The surface this binder covered on its target, an archaeal MoaD family protein, was a largely hydrophobic patch of beta sheet, the loops around it, and the C-terminal tail ending in two glycines. The binder, a 94-residue miniprotein, lay against it with its first and third helices.

Target sequence: MRVKVQLFATLRRFGKEFEVEGNSLEEILKKLAERLGEEFYREIFDENGKIRSDRIITVDGRNIKDERPKLKEGSVIAIFPPIAGG

Starting binder: SSEELERIIRIMQKKLLNFIKKVLENYEEMTDEELEKMKKRAIREVKKFVKEELEEHEDGDDEFKRRLKKMGEQFPDTANDFIEYAKKWKKEQQ

Predicted starting complex, target first:
Amino acid sequence: MRVKVQLFATLRRFGKEFEVEGNSLEEILKKLAERLGEEFYREIFDENGKIRSDRIITVDGRNIKDERPKLKEGSVIAIFPPIAGG
Amino acid sequence: SSEELERIIRIMQKKLLNFIKKVLENYEEMTDEELEKMKKRAIREVKKFVKEELEEHEDGDDEFKRRLKKMGEQFPDTANDFIEYAKKWKKEQQ
Repeated sequence: MRVKVQLFATLRRFGKEFEVEGNSLEEILKKLAERLGEEFYREIFDENGKIRSDRIITVDGRNIKDERPKLKEGSVIAIFPPIAGG
Repeated sequence: SSEELERIIRIMQKKLLNFIKKVLENYEEMTDEELEKMKKRAIREVKKFVKEELEEHEDGDDEFKRRLKKMGEQFPDTANDFIEYAKKWKKEQQ
């Protein structure tokens, strides 16, 4: 599947939008991190290689935490930094 | 307190998710002016929430209040950024 990843707010320092091919959210974001470097990787993944639980990520407008949206060809993944006062 | 801050963080993140969902569900049928009104309403609600929480915790420690004020800035910044993207998406669909 070929999808778009859009970065918002402070994450835009890495770029606004990317096309990535993958079959899962984790695969797509790992591929994107290989392209964008270690700083981006640490923004998205924790020490254990898992997607950080405090990141707001939507797939086609659906939050991955509360729903289990299915990726499809042309899906849009949006990533936002946390609203945590940090 | 740590527990109170986490409660507020969850509320703020939910408010952002609800805003994003509402925009994505409606942006194709909305004018730029209508999108701006939706954003301004969401920001106003967040600013009111932050103001009320600051008043409720007037005697709270300085770090708690600083983080709460910061969240009140982070939400508008993210909402502004997202709305500009939504306007661009709408324009490209026409």

Structures and outcomes alike were computed, not measured, with each mutation's effect inferred from the predicted interface. Every mutant was built on and compared with the best design so far, which I'll call the baseline.

## Mutant 1: Q13→A + R67→E

Binder Q13 hydrogen-bonded to the backbone of target D54 and touched I56, while binder R67 bonded to the backbone of target A84 and touched G85. Predicted binding by this mutant trailed the baseline's by a wide margin. It could not be placed reliably on the target. Losing both backbone bonds may have been responsible, but neither mutation could be blamed alone.

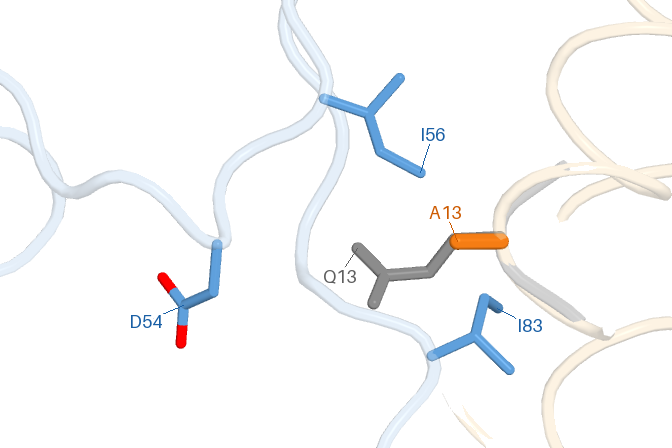
Q13→A, laid onto the earlier pose near target D54, I56 and I83, with the old side chain gray, the new one orange and target residues blue. Dashes in these pictures mark polar contacts in a single prediction; some don't hold up in repeat predictions, and the text doesn't count them.

## Mutant 2: Q13→N + L24→D

Binder Q13 again started against target D54 and I56, and binder L24 rested on target G61. With Q13→N + L24→D, the predicted hold on the target tightened, and this became the baseline. Binder N13 now hydrogen-bonded to the backbone of target I83, while binder D24 made a backbone hydrogen bond with target R62 and touched N63. Polar anchors on both tail and loop probably helped, though their contributions were not separated.

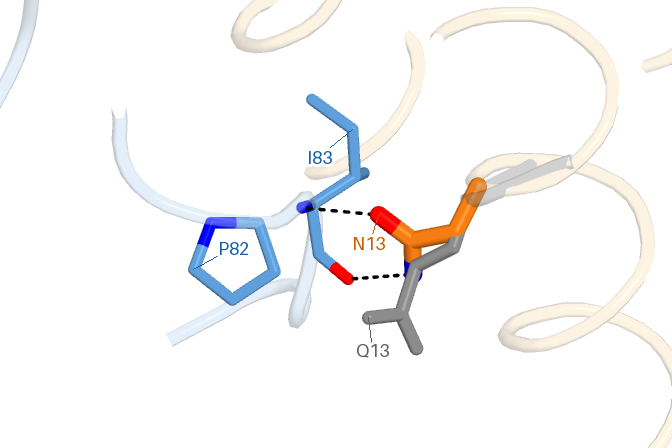
Q13→N near target P82 and I83, with the old binder laid onto the new pose.

## Mutant 3: N13→E + E28→D

Binder N13 held the backbone of target I83, and binder E28 formed a salt bridge with target R62. When it came to this pair, modelled binding got worse. E13 only grazed target I83, and D28 had no consistent partner. Glutamate's side chain cannot donate a hydrogen bond as asparagine's can, and aspartate may have been too short for the bridge.

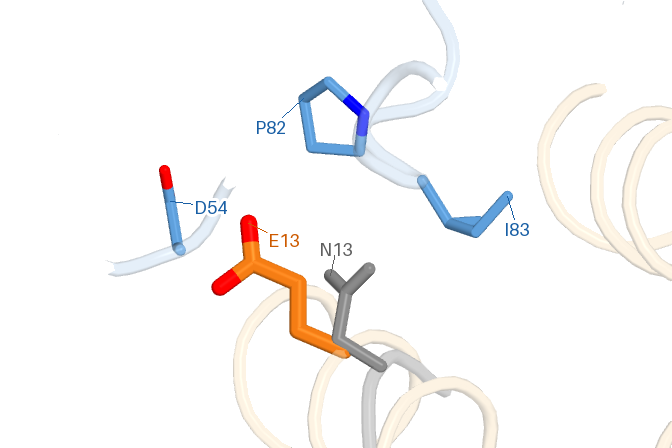
N13→E beside target D54, P82 and I83.

## Mutant 4: N13→Y

Here binder N13, bonded to target I83, was changed alone. The prediction flagged a possible large loss of affinity. Y13 lay against target I56 instead, and binder D24, Y27 and E28 lost contacts with target R62 and N63. The ring apparently both cost the bond to the tail and unsettled the far end of helix 1.

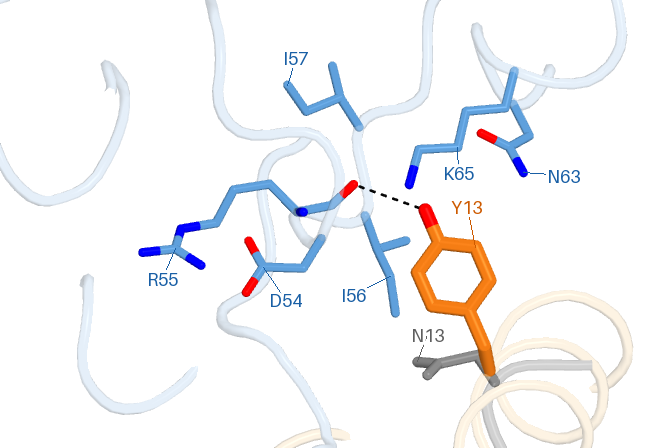
N13→Y near target D54, I56 and N63, with the old binder laid onto the new pose.

## Mutant 5: Y85→H

Binder Y85 spread across target F8, T58, G61, A78 and F80, hydrogen-bonding to T58 and the G61 backbone. The complex bearing Y85→H was predicted to be far tighter, and the mutation was carried forward. H85 kept just the bond to target T58 and packing against F80, while binder D77 gained a salt bridge with target R12. A smaller ring that could still hydrogen-bond may have let helix 3 seat better, despite touching less itself.

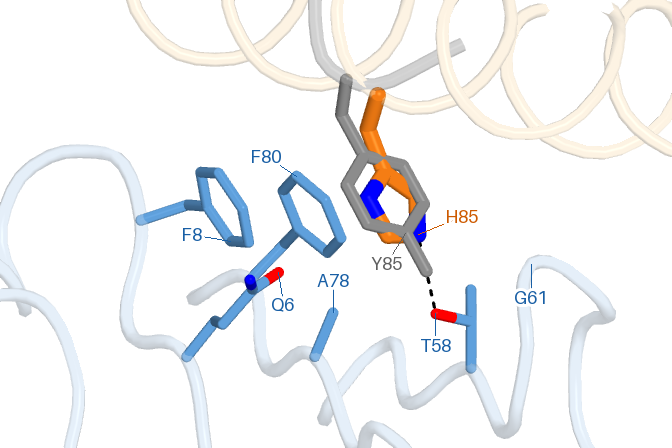
Y85→H among target F8, T58, G61 and F80.

## Mutant 6: D81→S

Binder D81 touched target F8, bonded to the A9 backbone and formed a salt bridge with R12. Bearing D81→S, the binder was predicted to bind much less strongly. S81 touched target F8 and F80 but made neither polar interaction, and binder D77 also lost its bridge to target R12. The carboxylate seemed to organize this edge of the interface.

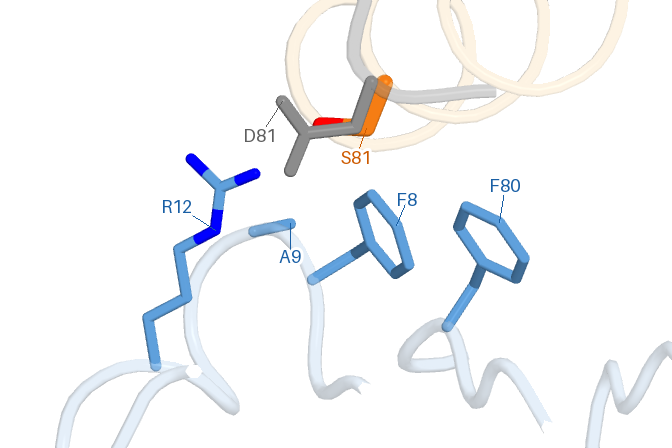
D81→S beside target F8, A9, R12 and F80.

## Mutant 7: N13→Y

This mutation returned on the baseline containing H85, where binder N13 still bonded to target I83. Computed binding fell short of the baseline's. Y13 leaned on target D54 and I56, the binder shifted, and its D24 lost hold of target R62 and N63. In both backgrounds, then, tyrosine appeared to displace helix 1.

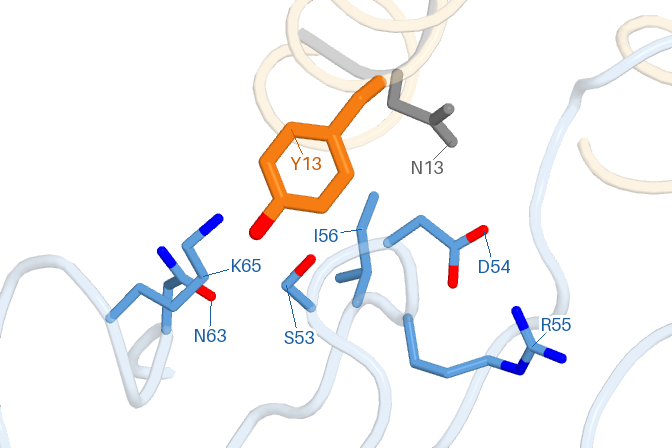
N13→Y near target D54, I56 and N63, with the old binder superimposed on the new pose.

## Mutant 8: F82→W

Binder F82 sat against target F80. With F82→W, the modelled grip loosened sharply. W82 reached target F8 as well as F80, but binder I20 left target I56, and binder D24 lost its hydrogen bonds with target R62 and N63. The indole was probably too bulky to fit without disturbing the neighboring helix.

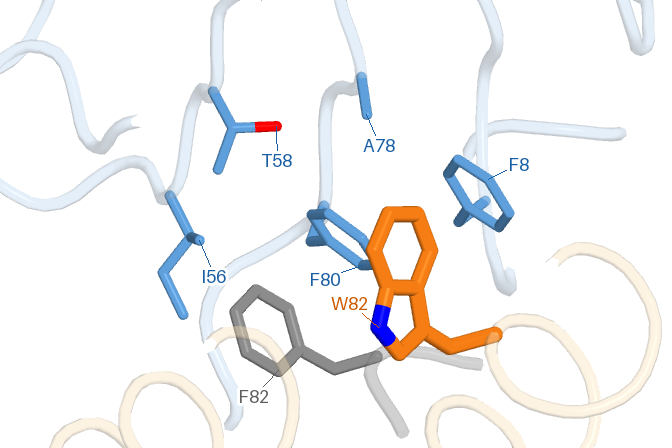
F82→W among target F8, I56, T58 and F80.

## Mutant 9: Y27→F + H85→F

Binder Y27 bonded to the backbone of target G61 and touched R62; binder H85 bonded to target T58 and touched F80. For this pair, predicted binding got much worse. F27 retained only target R62, while F85 covered the same broad patch that tyrosine had, without hydrogen bonds. The bridge from binder D77 to target R12 also disappeared. That fitted a preference for a compact polar ring at 85, although either mutation could have contributed.

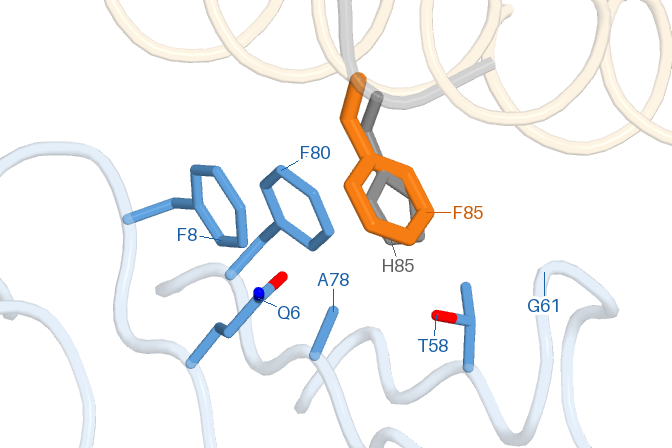
H85→F among target F8, T58, G61, A78 and F80.

## Mutant 10: K70→Q + D81→N

Binder K70 touched target G85, and binder D81 engaged target F8, A9 and R12. The computed flag here was a possible steep drop in affinity. Q70 added a bond to the backbone of target G86, and N81 kept the one to target A9, but both salt bridges to target R12 vanished. Since asparagine is close to aspartate in shape, lost charge was the likeliest cause, as with serine.

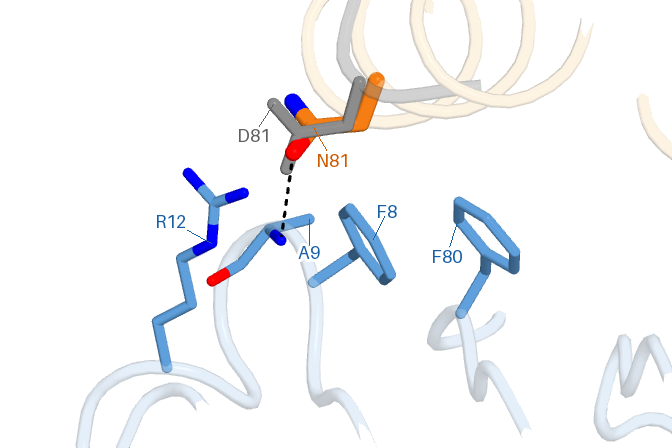
D81→N beside target F8, A9, R12 and F80.

## Mutant 11: H85→L + W89→N

Binder H85 contacted target T58 and F80, while binder W89 covered target D60, G61 and V76. The mutant complex was expected to be far looser than the baseline's. L85 still touched target F80 but could not bond to T58, and N89 merely brushed target G61. The missing hydrogen bond, the missing aromatic cover, or both could have mattered.

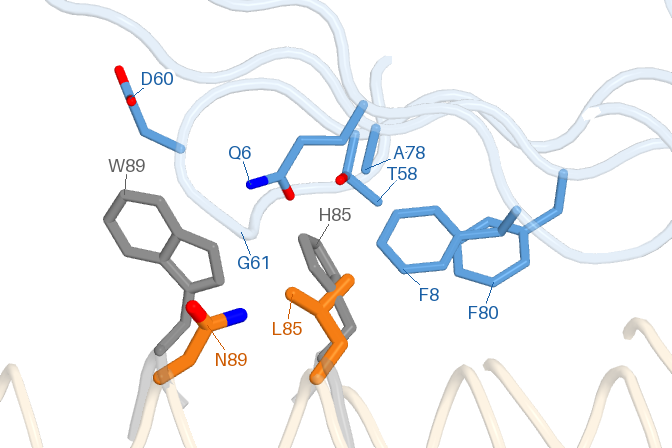
H85→L + W89→N near target T58, D60, G61 and F80.

## Mutant 12: T78→R

Binder T78 rested on target F80. Carrying T78→R, the binder bound far more weakly in the prediction. R78 reached target A9 and bonded to the backbones of P81 and P82, yet binder D24 and Y27 lost hydrogen bonds to the target's G61–R62 loop. Making room for arginine mid-interface may have pried that edge away.

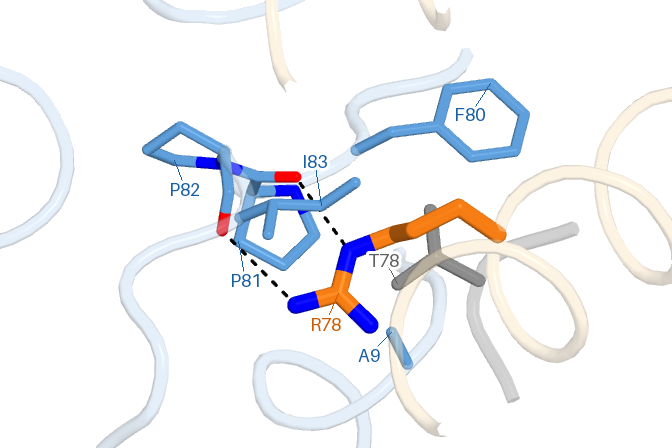
T78→R among target A9, F80, P81 and P82.

## Mutant 13: D24→Q

Binder D24 made backbone-mediated hydrogen bonds with target R62 and N63. Predicted binding by the D24→Q mutant lagged far behind the baseline's. Q24 bonded to the backbone of target G61 instead, while binder Y27 lost that same partner and, along with binder E28, its contact with target R62. The longer, neutral side chain seemed to meet the loop in a less favorable place.

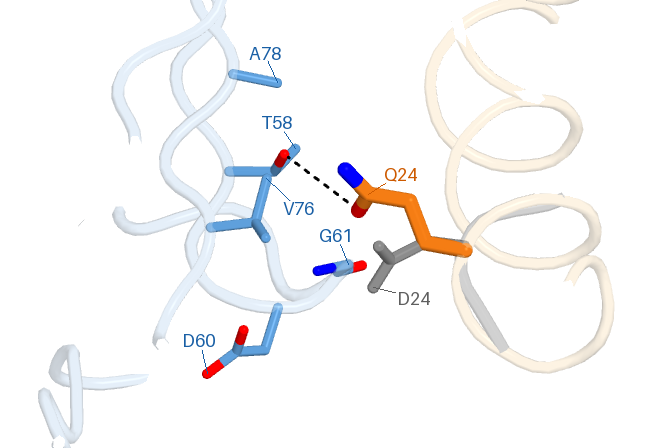
D24→Q near target T58, D60 and G61, with the old binder laid onto the new pose.

## Mutant 14: K70→W

Binder K70 lay against target G85. With K70→W, the predicted hold was essentially unchanged, so lysine stayed. W70 touched target G85 and G86, while binder Q74 lost its bond to target G86. The glycine tip was probably adaptable enough to accept a large ring without rewarding it.

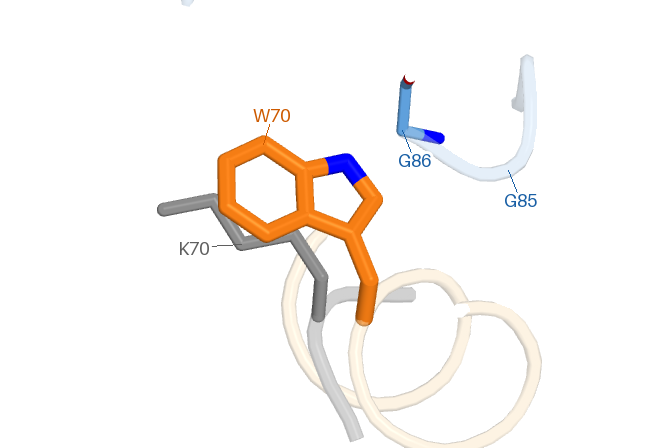
K70→W beside target G85 and G86.

## Mutant 15: Y27→Q + F82→Y

Binder Y27 contacted target G61 and R62, and binder F82 touched only target F80. With these two mutations, predicted binding got better, and both entered the baseline. Q27 hardly reached target G61, but Y82 spread over target I56, T58 and F80. Binder D24 traded its backbone-mediated bonds for a hydrogen bond to target N63. Broader packing without tryptophan's bulk was a plausible explanation, though F82→Y was never tested alone.

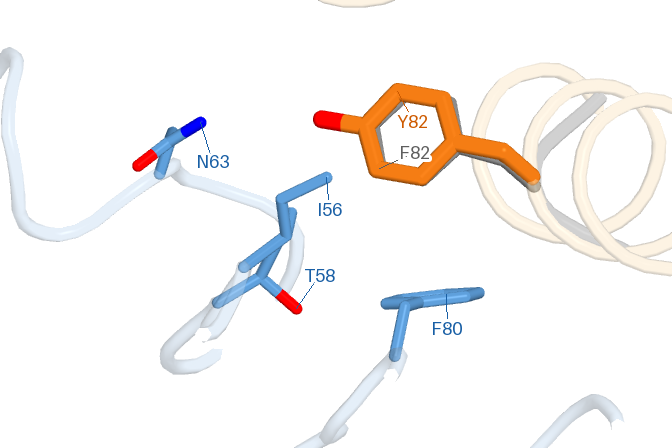
F82→Y among target I56, T58, N63 and F80.

## Mutant 16: I9→R + D77→E

Binder I9 only skimmed target I83 and A84, and binder D77 paired with target R12. The prediction flagged this mutant as possibly neutral for affinity, and the baseline stood. R9 touched target A84, while E77 kept the salt bridge and reached target A9. Either acid seemed adequate, and the added packing may have been offset by binder R67 and Q74 losing bonds to the tail.

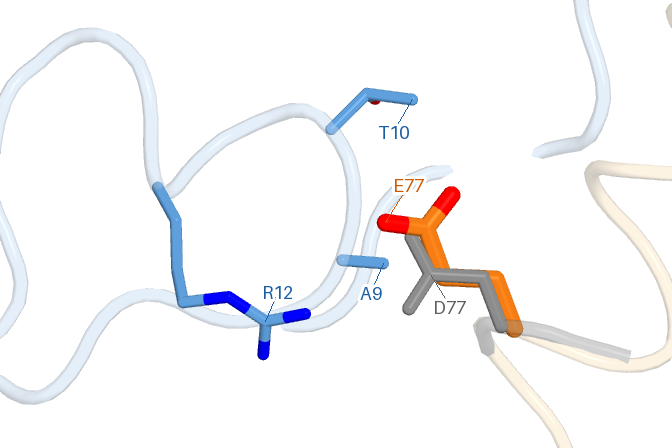
D77→E beside target A9, T10 and R12.

## Mutant 17: L16→V + R67→S

Binder L16 spanned target I56 and I83, and binder R67 bonded to the backbone of target A84. The resulting complex was modelled as looser than the baseline's. V16 reached only target I83, and S67 scarcely met target G85. Both side chains had been shortened, so lost reach at either could have explained the result.

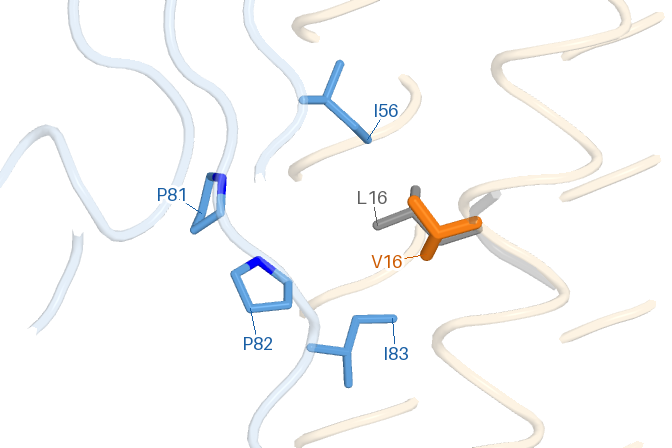
L16→V near target I56, P81, P82 and I83.

## What the predictions favored

The best design was mutant 15, carrying Q13→N + L24→D + Y27→Q + F82→Y + Y85→H. It had a confidently modelled interface and was predicted to bind far better than the starting binder.

Final sequence: SSEELERIIRIMNKKLLNFIKKVDENQEEMTDEELEKMKKRAIREVKKFVKEELEEHEDGDDEFKRRLKKMGEQFPDTANDYIEHAKKWKKEQQ

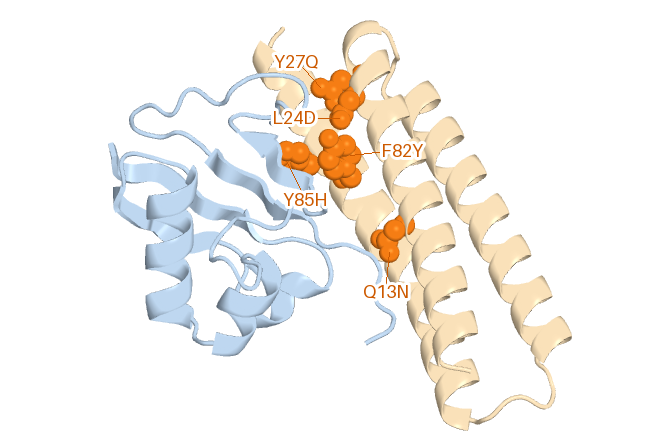
The whole final complex, with the target pale blue, the binder pale orange and side chains that differ from the start as orange spheres.

On binder helix 1, the predictions favored short polar anchors: asparagine at 13 for the backbone of target I83, and aspartate at 24 for the loop around target N63. Between them, hydrophobic binder residues L16, L17 and I20 covered target I56.

On helix 3, they favored aspartate at 81 and either acid at 77 facing target R12, and threonine over arginine at 78. Across the sheet, the preferred set was a single aromatic ring at 82, histidine at 85 bonding to target T58, and probably tryptophan at 89. Binder R67 and Q74 held the tail's backbone, while position 70 tolerated added bulk.

The changes to avoid were removing the charge at binder position 81 and putting larger side chains at 13, 24, 78 or 85, or tryptophan at 82. Such replacements often made new contacts locally while giving up others, especially along the target's G61–N63 loop, and predicted binding fell.